# Varying an antibody against SdhE

The target was the FAD assembly factor SdhE from Guyparkeria: MFEDERRARLRWRCRRGLRELDLLLGPFAERQLPVLAPDELDTLDRLLTAADQDLQSWFLGRERPSDDSLADLVERIRQQARSSE

The starting antibody Fv, numbered sequentially along each chain, was: VH: QVQLQQSAAELARPGASVKMSCKASGYTFTEYAVHWIKQRPGQGLEWIGYIFPAGDDIEYNQKFRDKTTLTADKSSSTAYMQLSSLTSEDSAVYYCARDSENYPGFAYWGQGTLVTVSA VL: QAVVTQESALTTSPGETVTLTCRSSTGLVANGQTVNWVQEKPDHLFTGLIGGTSNRIPGVPARFSGSLIGDKAALTITGAQTEDEAIYFCALTTSTGHVFGGGTKLTVL

A model of the two together, with the target as the first chain:
């Protein structure tokens, strides 16, 4: 029950109202979020506190997060978006 | 089958407070944000804020931050909005609306609560 | 701070295609911020039509579609019907919330 609410909250936070982010984060929240381990949920939580401008720059590959766990998650999300092609 | 049932109209005096309710049914209350929207007679719509019931995720339009308090009761699937320090400018119909499934938005609306502030 | 602009009124006829537009004063639609469309019928009956700029809400008739045209979001009604006579609001999603346009009164004669 507590973990179900946490995943619901994170899924909701993946919806940014910015078309380019929603196209990447939406499928990730649908396919990957349900099966993330607790430490991966912690990393996602931290990622979603970032401003949309930072998220855009990271997902476009213009910049990389300084935190390695965030950078790995960003790359995972980018890879998932490409493989659904 | 999503339904949002809002509480009855309020008649209040300047300086008072009112608290209105929005009871949700037909979906899992904790999975969607509830938005509040103001419509003054013959005028457009103003977004007041939202609450995501599974936590303390609340956002206010800056204009309404000192005017409104948003709360939710998960056990009754009910969202609440309190308006404080009422003035004639607060006379309006207030709506709750549930967020969209995959995008921020206003998919399903309550019927509105009329608030009338008169001296 | 954004101002969202819609046509104040439009007139169409049954069976015709009509397009309503929604424009941000600060270019936020062009920059990818999403737009929602809402219909108001008499007696303050509000219904969501489009979320995320182009995604039809379940149960909304297929004649309603959302898109981008240039720097504007657009709501297109293909084959307008008399019951489509209503006020249509767009709402721009911003980083700090939502901003509604002034609404378009659509008359179907």

All structures and outcomes here were predicted by computer, and none was tested in the laboratory.

## CDR-H3 and the light-chain loops

The first candidate combined heavy Asn102His with light Thr34Ile. Asn102 grazed target Arg11 and Arg15, while Thr34 hydrogen-bonded to target Gly17 and lay against Arg19. With the starting antibody as the working design, the pair lowered predicted affinity and was dropped. No reliable pose emerged, though losing the threonine hydroxyl may have mattered.

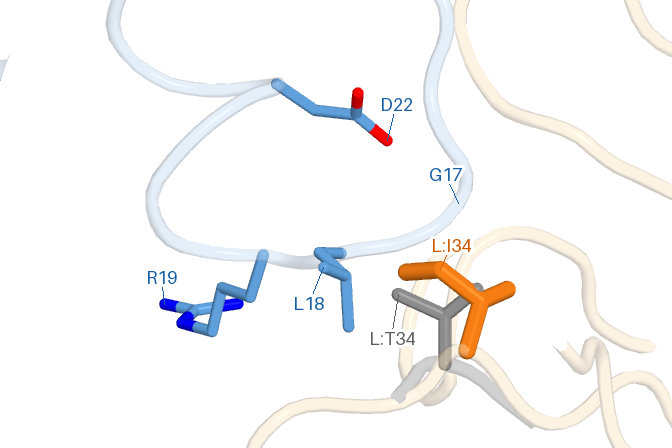
Light Thr34Ile is shown near target Gly17 and Arg19, with the old side chain gray, the new one orange and target residues blue. Each close-up shows one of several predicted models, with close polar atoms joined by dashes; the description keeps to bonds found in a majority of the models.

Next came light Gln33Tyr and Thr34Glu. Gln33 only brushed target Gly17 and Leu18, beside Thr34's bonds to Gly17. This variant ranked higher for predicted binding and became the working design. Tyr33 rested on target Leu18 and hydrogen-bonded to Asp52. Glu34 kept the backbone bond to Gly17 and formed a salt bridge with target Arg19, despite the like charge of nearby Asp22. Either residue could have supplied the gain.

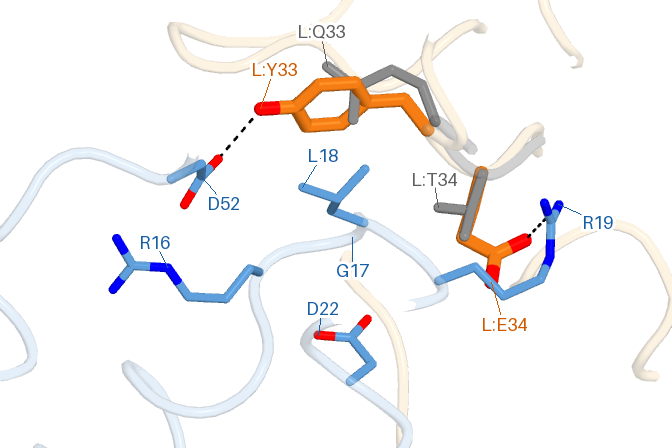
Light Gln33Tyr and Thr34Glu are shown with target Gly17, Leu18, Arg19, Asp22 and Asp52.

Heavy Ser100Thr was paired with light Thr96Asp. Ser100 now skimmed target Arg15, and Thr96 had no lasting contact. The model suggested that this binder might well bind less avidly, and it was set aside. Neither new residue touched the target consistently, so contacts did not explain the loss.

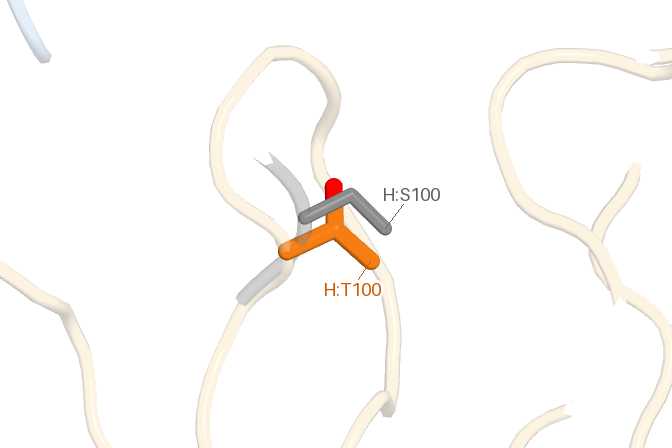
Heavy Ser100Thr is shown, with no target residue close enough to draw.

## CDR-H2, CDR-H3 and CDR-L1

Heavy Gly55Pro and light Tyr33Ser replaced a glycine that grazed target Met1 and the tyrosine spanning target Leu18 and Asp52. Carrying both, the binder was expected to attach much less firmly. Pro55 met target Arg9, while heavy Asp57 stopped packing there and gained a salt bridge to target Arg13. Ser33 made only a backbone hydrogen bond to target Arg19. Serine was probably too short to replace the ring, and proline may have strained its loop.

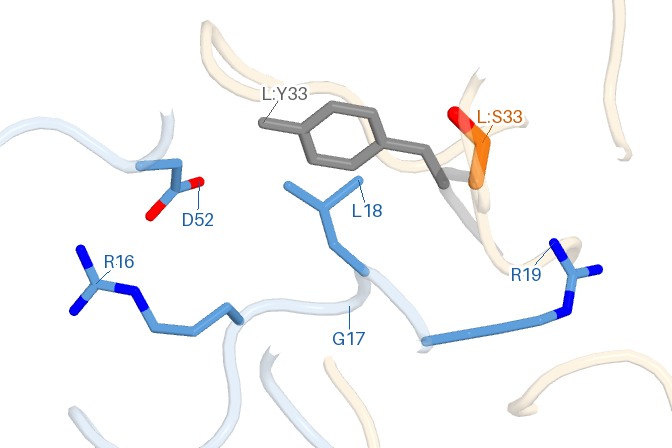
Light Tyr33Ser is shown with target Leu18, Arg19 and Asp52.

The next candidate carried heavy Pro104Arg with light Tyr33His and Glu34Thr. Pro104 lay on target Arg15 and Gly17, Tyr33 reached Asp52, and Glu34 paired with Arg19. Against the working design, these mutations lowered computed affinity. Arg104 contacted target Trp12 and Arg15, and heavy Asp99 traded its hydrogen bond to Trp12 for packing. His33 still covered Leu18, but the bond to Asp52 and the salt bridge to Arg19 were gone, plausibly outweighing the additions.

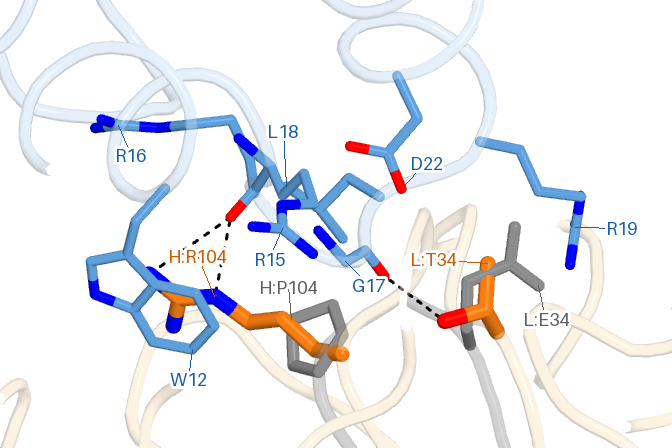
Heavy Pro104Arg and light Glu34Thr are shown with target Trp12, Arg15, Gly17 and Arg19.

Heavy Phe52Gly came with light Gly32Glu. Phe52 covered target Ala8, Arg9 and Trp12, and Gly32 bonded backbone to backbone with target Arg19. The variant ranked far lower for modelled binding and had no dependable pose. Removing the ring presumably left a hollow, while glutamate may have crowded the close backbone approach.

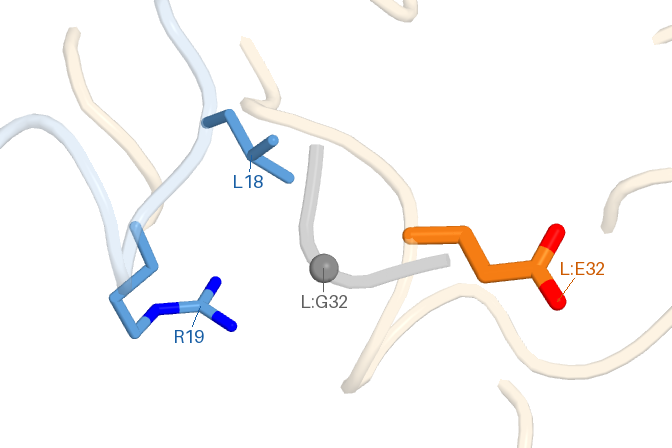
Light Gly32Glu is laid onto the earlier design's pose beside target Leu18 and Arg19.

Heavy Tyr32Arg and Asp57Glu were joined by light Tyr33Phe. Tyr32 had no stable contact, Asp57 paired with target Arg9 and touched Trp12, and Tyr33 bonded to target Asp52. The prediction was for much less avid binding, with the placement uncertain. Phenylalanine lacked the hydroxyl to bond with Asp52, and glutamate lengthened the acid's reach, but neither effect was isolated.

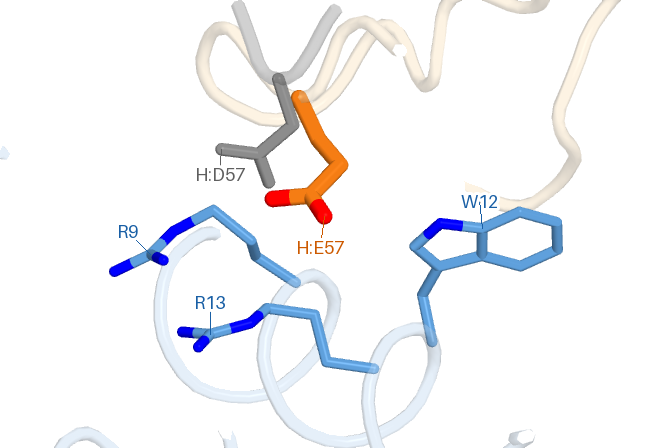
Heavy Asp57Glu is shown with target Arg9, Trp12 and Arg13.

Heavy Asn102Gln and Pro104Glu accompanied light Tyr33Lys. Asn102 brushed target Arg15, Pro104 sat on Arg15 and Gly17, and Tyr33 contacted Leu18 and Asp52. This binder was predicted to attach far less firmly, and no trustworthy pose was found. Lysine could in principle pair with Asp52, but losing the proline may have loosened CDR-H3.

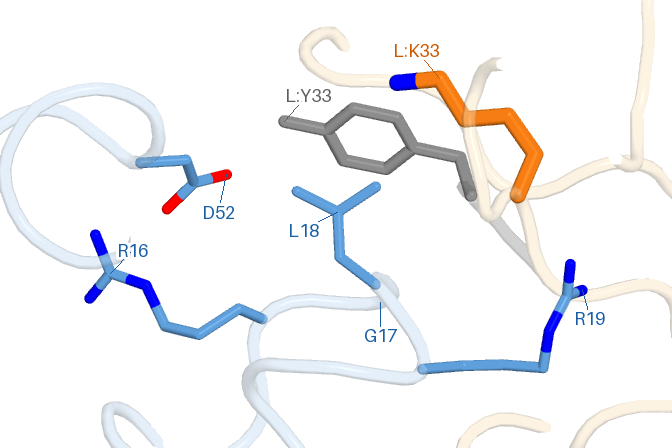
Light Tyr33Lys is shown with target Arg16, Leu18 and Asp52.

Heavy Asn102Ile and Tyr103Phe altered neighbors that only skimmed target Arg15. Relative to the working design, they sharply lowered predicted affinity and left the pose unresolved. Such faint contacts did not account for the drop, though the polar groups might have supported the loop's shape.

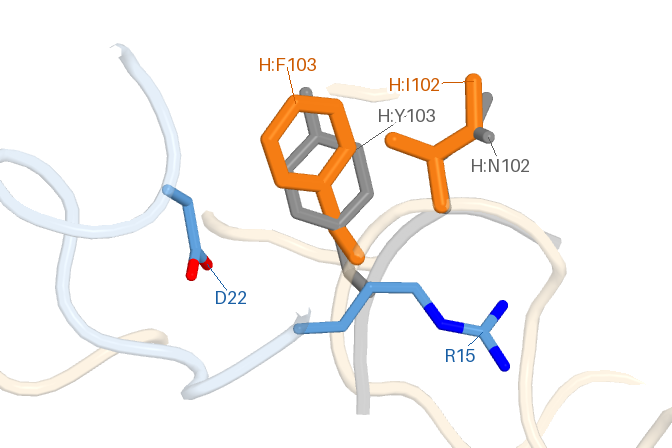
Heavy Asn102Ile and Tyr103Phe are laid onto the earlier design's pose near target Arg15 and Asp22.

## Around target Trp12, Glu5 and Asp52

Heavy Tyr50Leu was combined with light Tyr33Arg. Tyr50 leaned on target Trp12, and Tyr33 on target Leu18 while bonding to Asp52. Benchmarked against the working design, the variant ranked higher for computed binding and took its place. Leu50 preserved the Trp12 packing, heavy Thr30 met target Glu5, and heavy Asp99 lost its hydrogen bond to Trp12. Arg33 kept Leu18 and formed a salt bridge with Asp52. Its long stem and charged tip appeared to suit those neighbors, although Leu50 may have shared the credit.

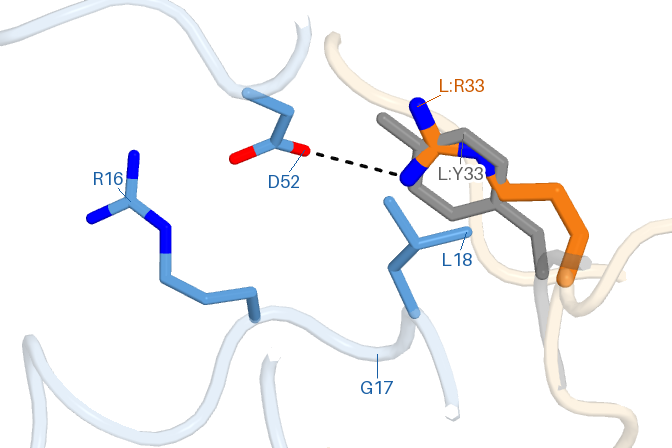
Light Tyr33Arg is shown with target Arg16, Leu18 and Asp52.

Heavy Ala33Val and Asp57Trp changed residues that both touched target Trp12, with Asp57 also pairing with Arg9. The model indicated that the binder might well bind far less avidly, and offered no credible pose. Added bulk beside Trp12 and the missing negative charge were both plausible causes.

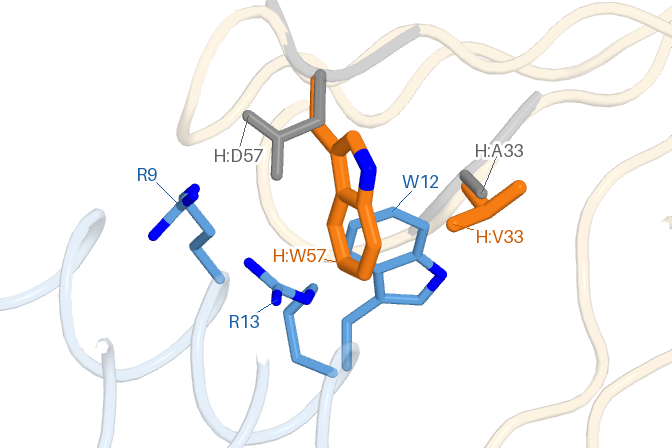
Heavy Ala33Val and Asp57Trp are laid onto the earlier design's pose with target Arg9, Trp12 and Arg13.

Heavy Thr30Ile and Ser100Thr came with light Glu34Asp. Thr30 touched target Glu5, and Ser100 made a backbone hydrogen bond to target Arg15. Glu34 contacted target Gly17 and Arg19 near Asp22, though without its earlier salt bridge. This binder was expected to attach more firmly and became the working design. Ile30 stayed on Glu5 and Asp34 on Gly17, still near Asp22, but the Arg19 packing lapsed. Thr100 had no lasting contact, and heavy Asp99 lost its salt bridge to Arg15. These losses left the gain unexplained.

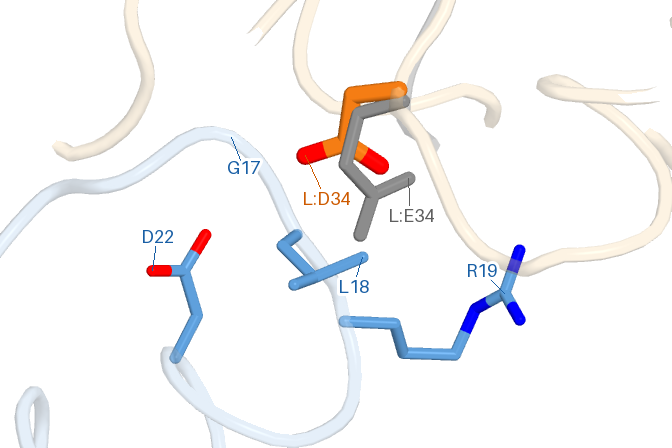
Light Glu34Asp is shown with target Gly17, Arg19 and Asp22.

Heavy Leu50Tyr with light Arg33Tyr and Asp34Glu restored earlier residues. Leu50 touched target Trp12, Asp34 held Gly17, and Arg33 engaged Leu18, Asp52 and the Arg16 backbone. Together the reversions greatly lowered predicted affinity. Tyr50 hydrogen-bonded to Trp12, Glu34 paired with Arg19, and heavy Asp99 and Thr100 regained Arg15. However, Tyr33 gave up Arg16 and made only a hydrogen bond to Asp52, while heavy Ile30 left Glu5 and heavy Asp57 left Trp12. Arginine's interactions may have been worth more than those recovered.

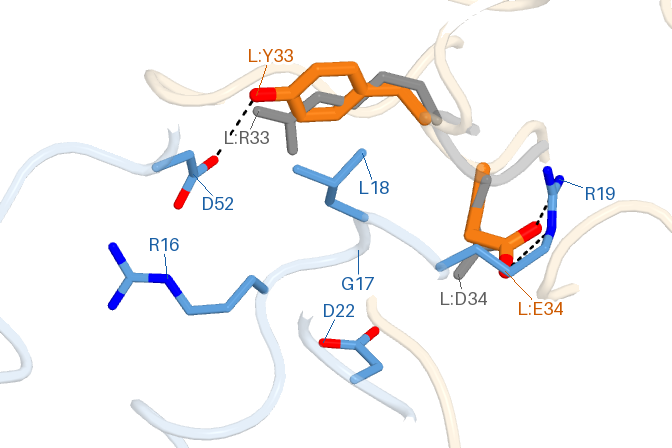
Light Arg33Tyr and Asp34Glu are shown with target Arg16, Leu18, Arg19, Asp22 and Asp52.

Heavy Ala54Lys was tried with light Arg33Lys and Ser95Gln. Ala54 rested on target Glu5, Arg33 paired with target Asp52, and Ser95 grazed that same aspartate. The variant ranked far lower for modelled binding, without a reliable pose. Lysine kept the charge at light 33 but lacked arginine's broad hydrogen-bonding tip, and the other, larger side chains may not have fitted.

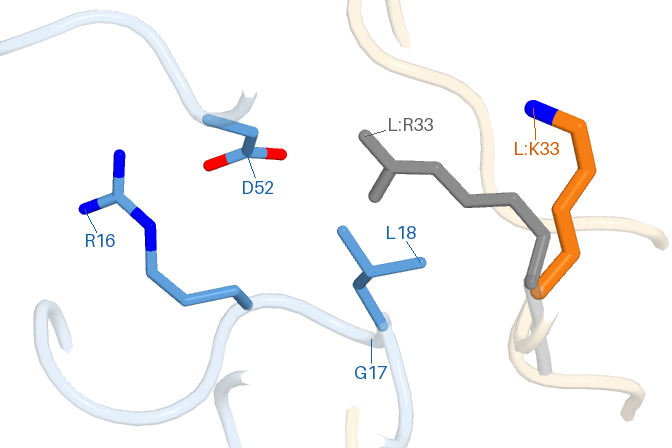
Light Arg33Lys is laid onto the earlier design's pose with target Arg16, Leu18 and Asp52.

## Target Arg9, Arg13 and Leu18

Heavy Asp57Tyr and light Asp34His removed acids, the first paired with target Arg9 and Arg13, the second bound to Gly17 near Asp22. Binding was predicted to be much less avid. His34 hydrogen-bonded to Asp22 and touched Arg19, and CDR-H3 gained contacts with target Arg15 and Asp22. Tyr57, however, kept only Trp12, and heavy Glu59 also lost its salt bridge to Arg13. Leaving those arginines unpaired probably outweighed any relief of repulsion at Asp22.

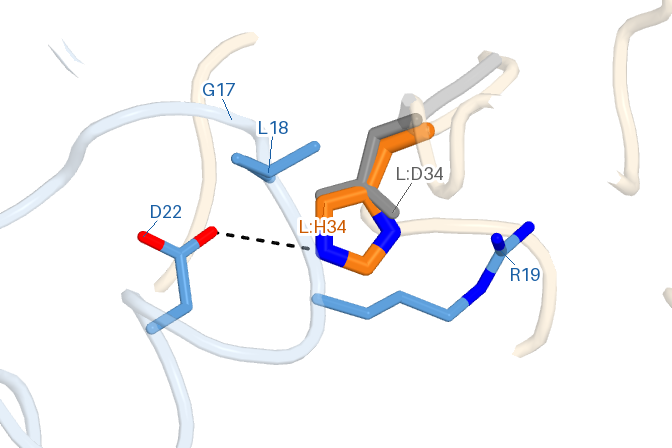
Light Asp34His is shown with target Gly17, Arg19 and Asp22.

Heavy Ala33Met and Glu59Phe replaced the alanine against target Trp12 and the glutamate paired with target Arg13. Carrying them, the binder was expected to attach far less firmly, and its position was uncertain. As in the earlier valine candidate, heavy 33 grew while an acid disappeared, so crowding and charge could not be separated.

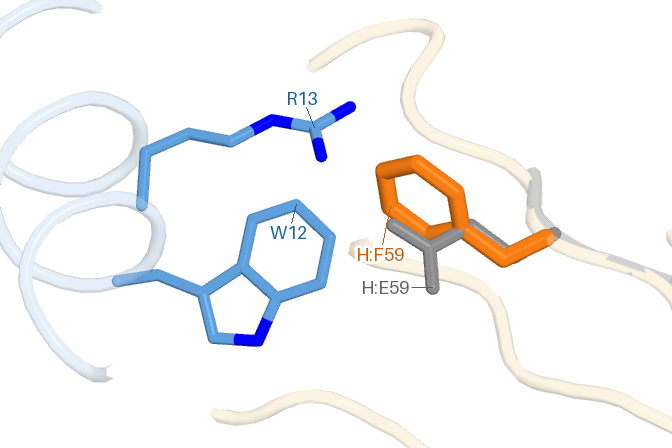
Heavy Glu59Phe is laid onto the earlier design's pose beside target Trp12 and Arg13.

Light Asn31Ser and Arg33Asn changed a residue brushing target Leu18 and the arginine engaging Arg16, Leu18 and Asp52. With the working design as baseline, they lowered computed affinity steeply. Ser31 still brushed Leu18, but Asn33 merely skimmed target Gly17 through Arg19, and heavy Glu59 lost target Arg13. A short, neutral amide seemed unable to do arginine's work.

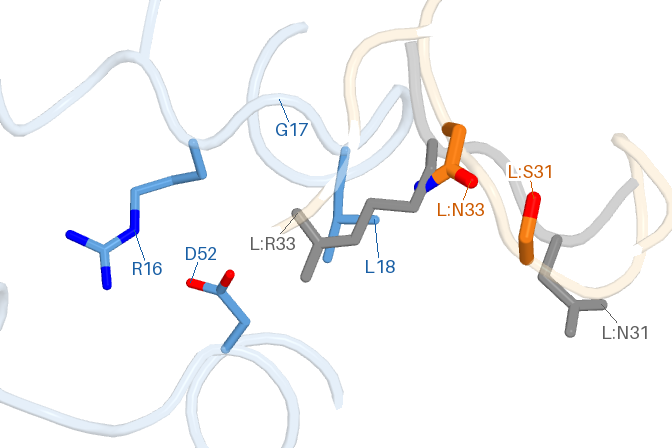
Light Asn31Ser and Arg33Asn are shown with target Arg16, Leu18 and Asp52.

Heavy Ile30Ala and Leu50Tyr were combined with light Arg33Gln. Ile30 touched target Glu5, Leu50 touched Trp12, and Arg33 reached from Leu18 to Asp52. The variant ranked far lower for predicted binding. Tyr50 kept Trp12 and CDR-H3 regained bonds to target Arg15, but Ala30 lost Glu5, Gln33 only grazed Arg19, and heavy Glu59 lost Arg13. Those lost contacts again appeared to count for more than Arg15.

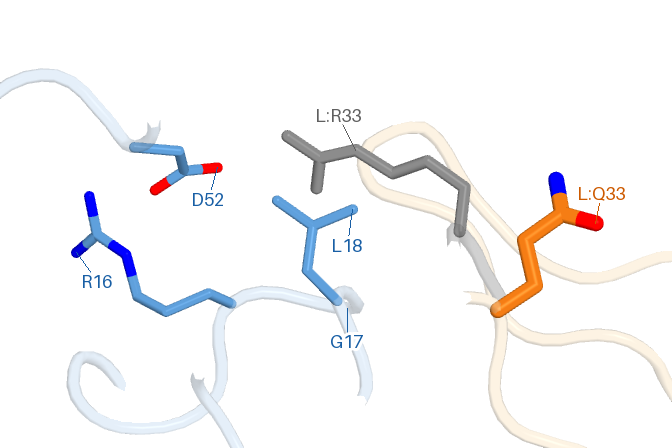
Light Arg33Gln is shown with target Arg16, Leu18 and Asp52.

## The whole interface

The best design carried heavy Thr30Ile, Tyr50Leu and Ser100Thr with light Gln33Arg and Thr34Asp. It ranked far above the starting antibody for predicted binding, with moderate confidence in its modelled interface.

Its sequence was: VH: QVQLQQSAAELARPGASVKMSCKASGYTFIEYAVHWIKQRPGQGLEWIGLIFPAGDDIEYNQKFRDKTTLTADKSSSTAYMQLSSLTSEDSAVYYCARDTENYPGFAYWGQGTLVTVSA VL: QAVVTQESALTTSPGETVTLTCRSSTGLVANGRDVNWVQEKPDHLFTGLIGGTSNRIPGVPARFSGSLIGDKAALTITGAQTEDEAIYFCALTTSTGHVFGGGTKLTVL

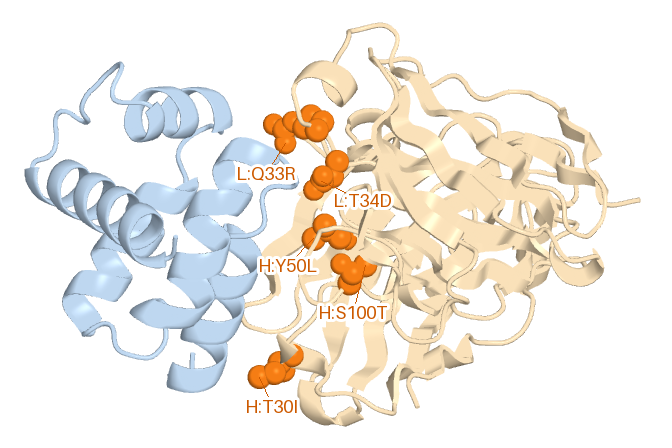
The final complex is shown with the target pale blue, the binder pale orange and the side chains that differ from the start as orange spheres.

Every candidate changed several residues, so preferences at single positions remained inferences. On the target's helical face, the predictions favored a nonpolar cradle for Trp12, made of a small heavy Ala33, heavy Leu50 and the ring of heavy Phe52. Beside it, they favored acids at heavy 57 and 59 facing target Arg9 and Arg13. Target Glu5 was met by packing from heavy Ile30 and Ala54 and by the positive charge of heavy Lys74.

Along the target's loop, the predictions favored heavy Pro104 against Arg15 and Gly17, with backbone bonds from light Gly32 to Arg19 and from light Asp34 to Gly17. Light 33 did best with a side chain long enough to cover target Leu18 and bond to Asp52, preferably arginine and otherwise tyrosine.

The predictions argued against short or amide side chains at light 33, and lysine was no evident substitute. They also discouraged bulk at heavy 33, loss of the Phe52 ring, replacement of either CDR-H2 acid, and changes at heavy 102 to 104. Extra bonds to target Arg15 did not rescue candidates that gave up these favored contacts.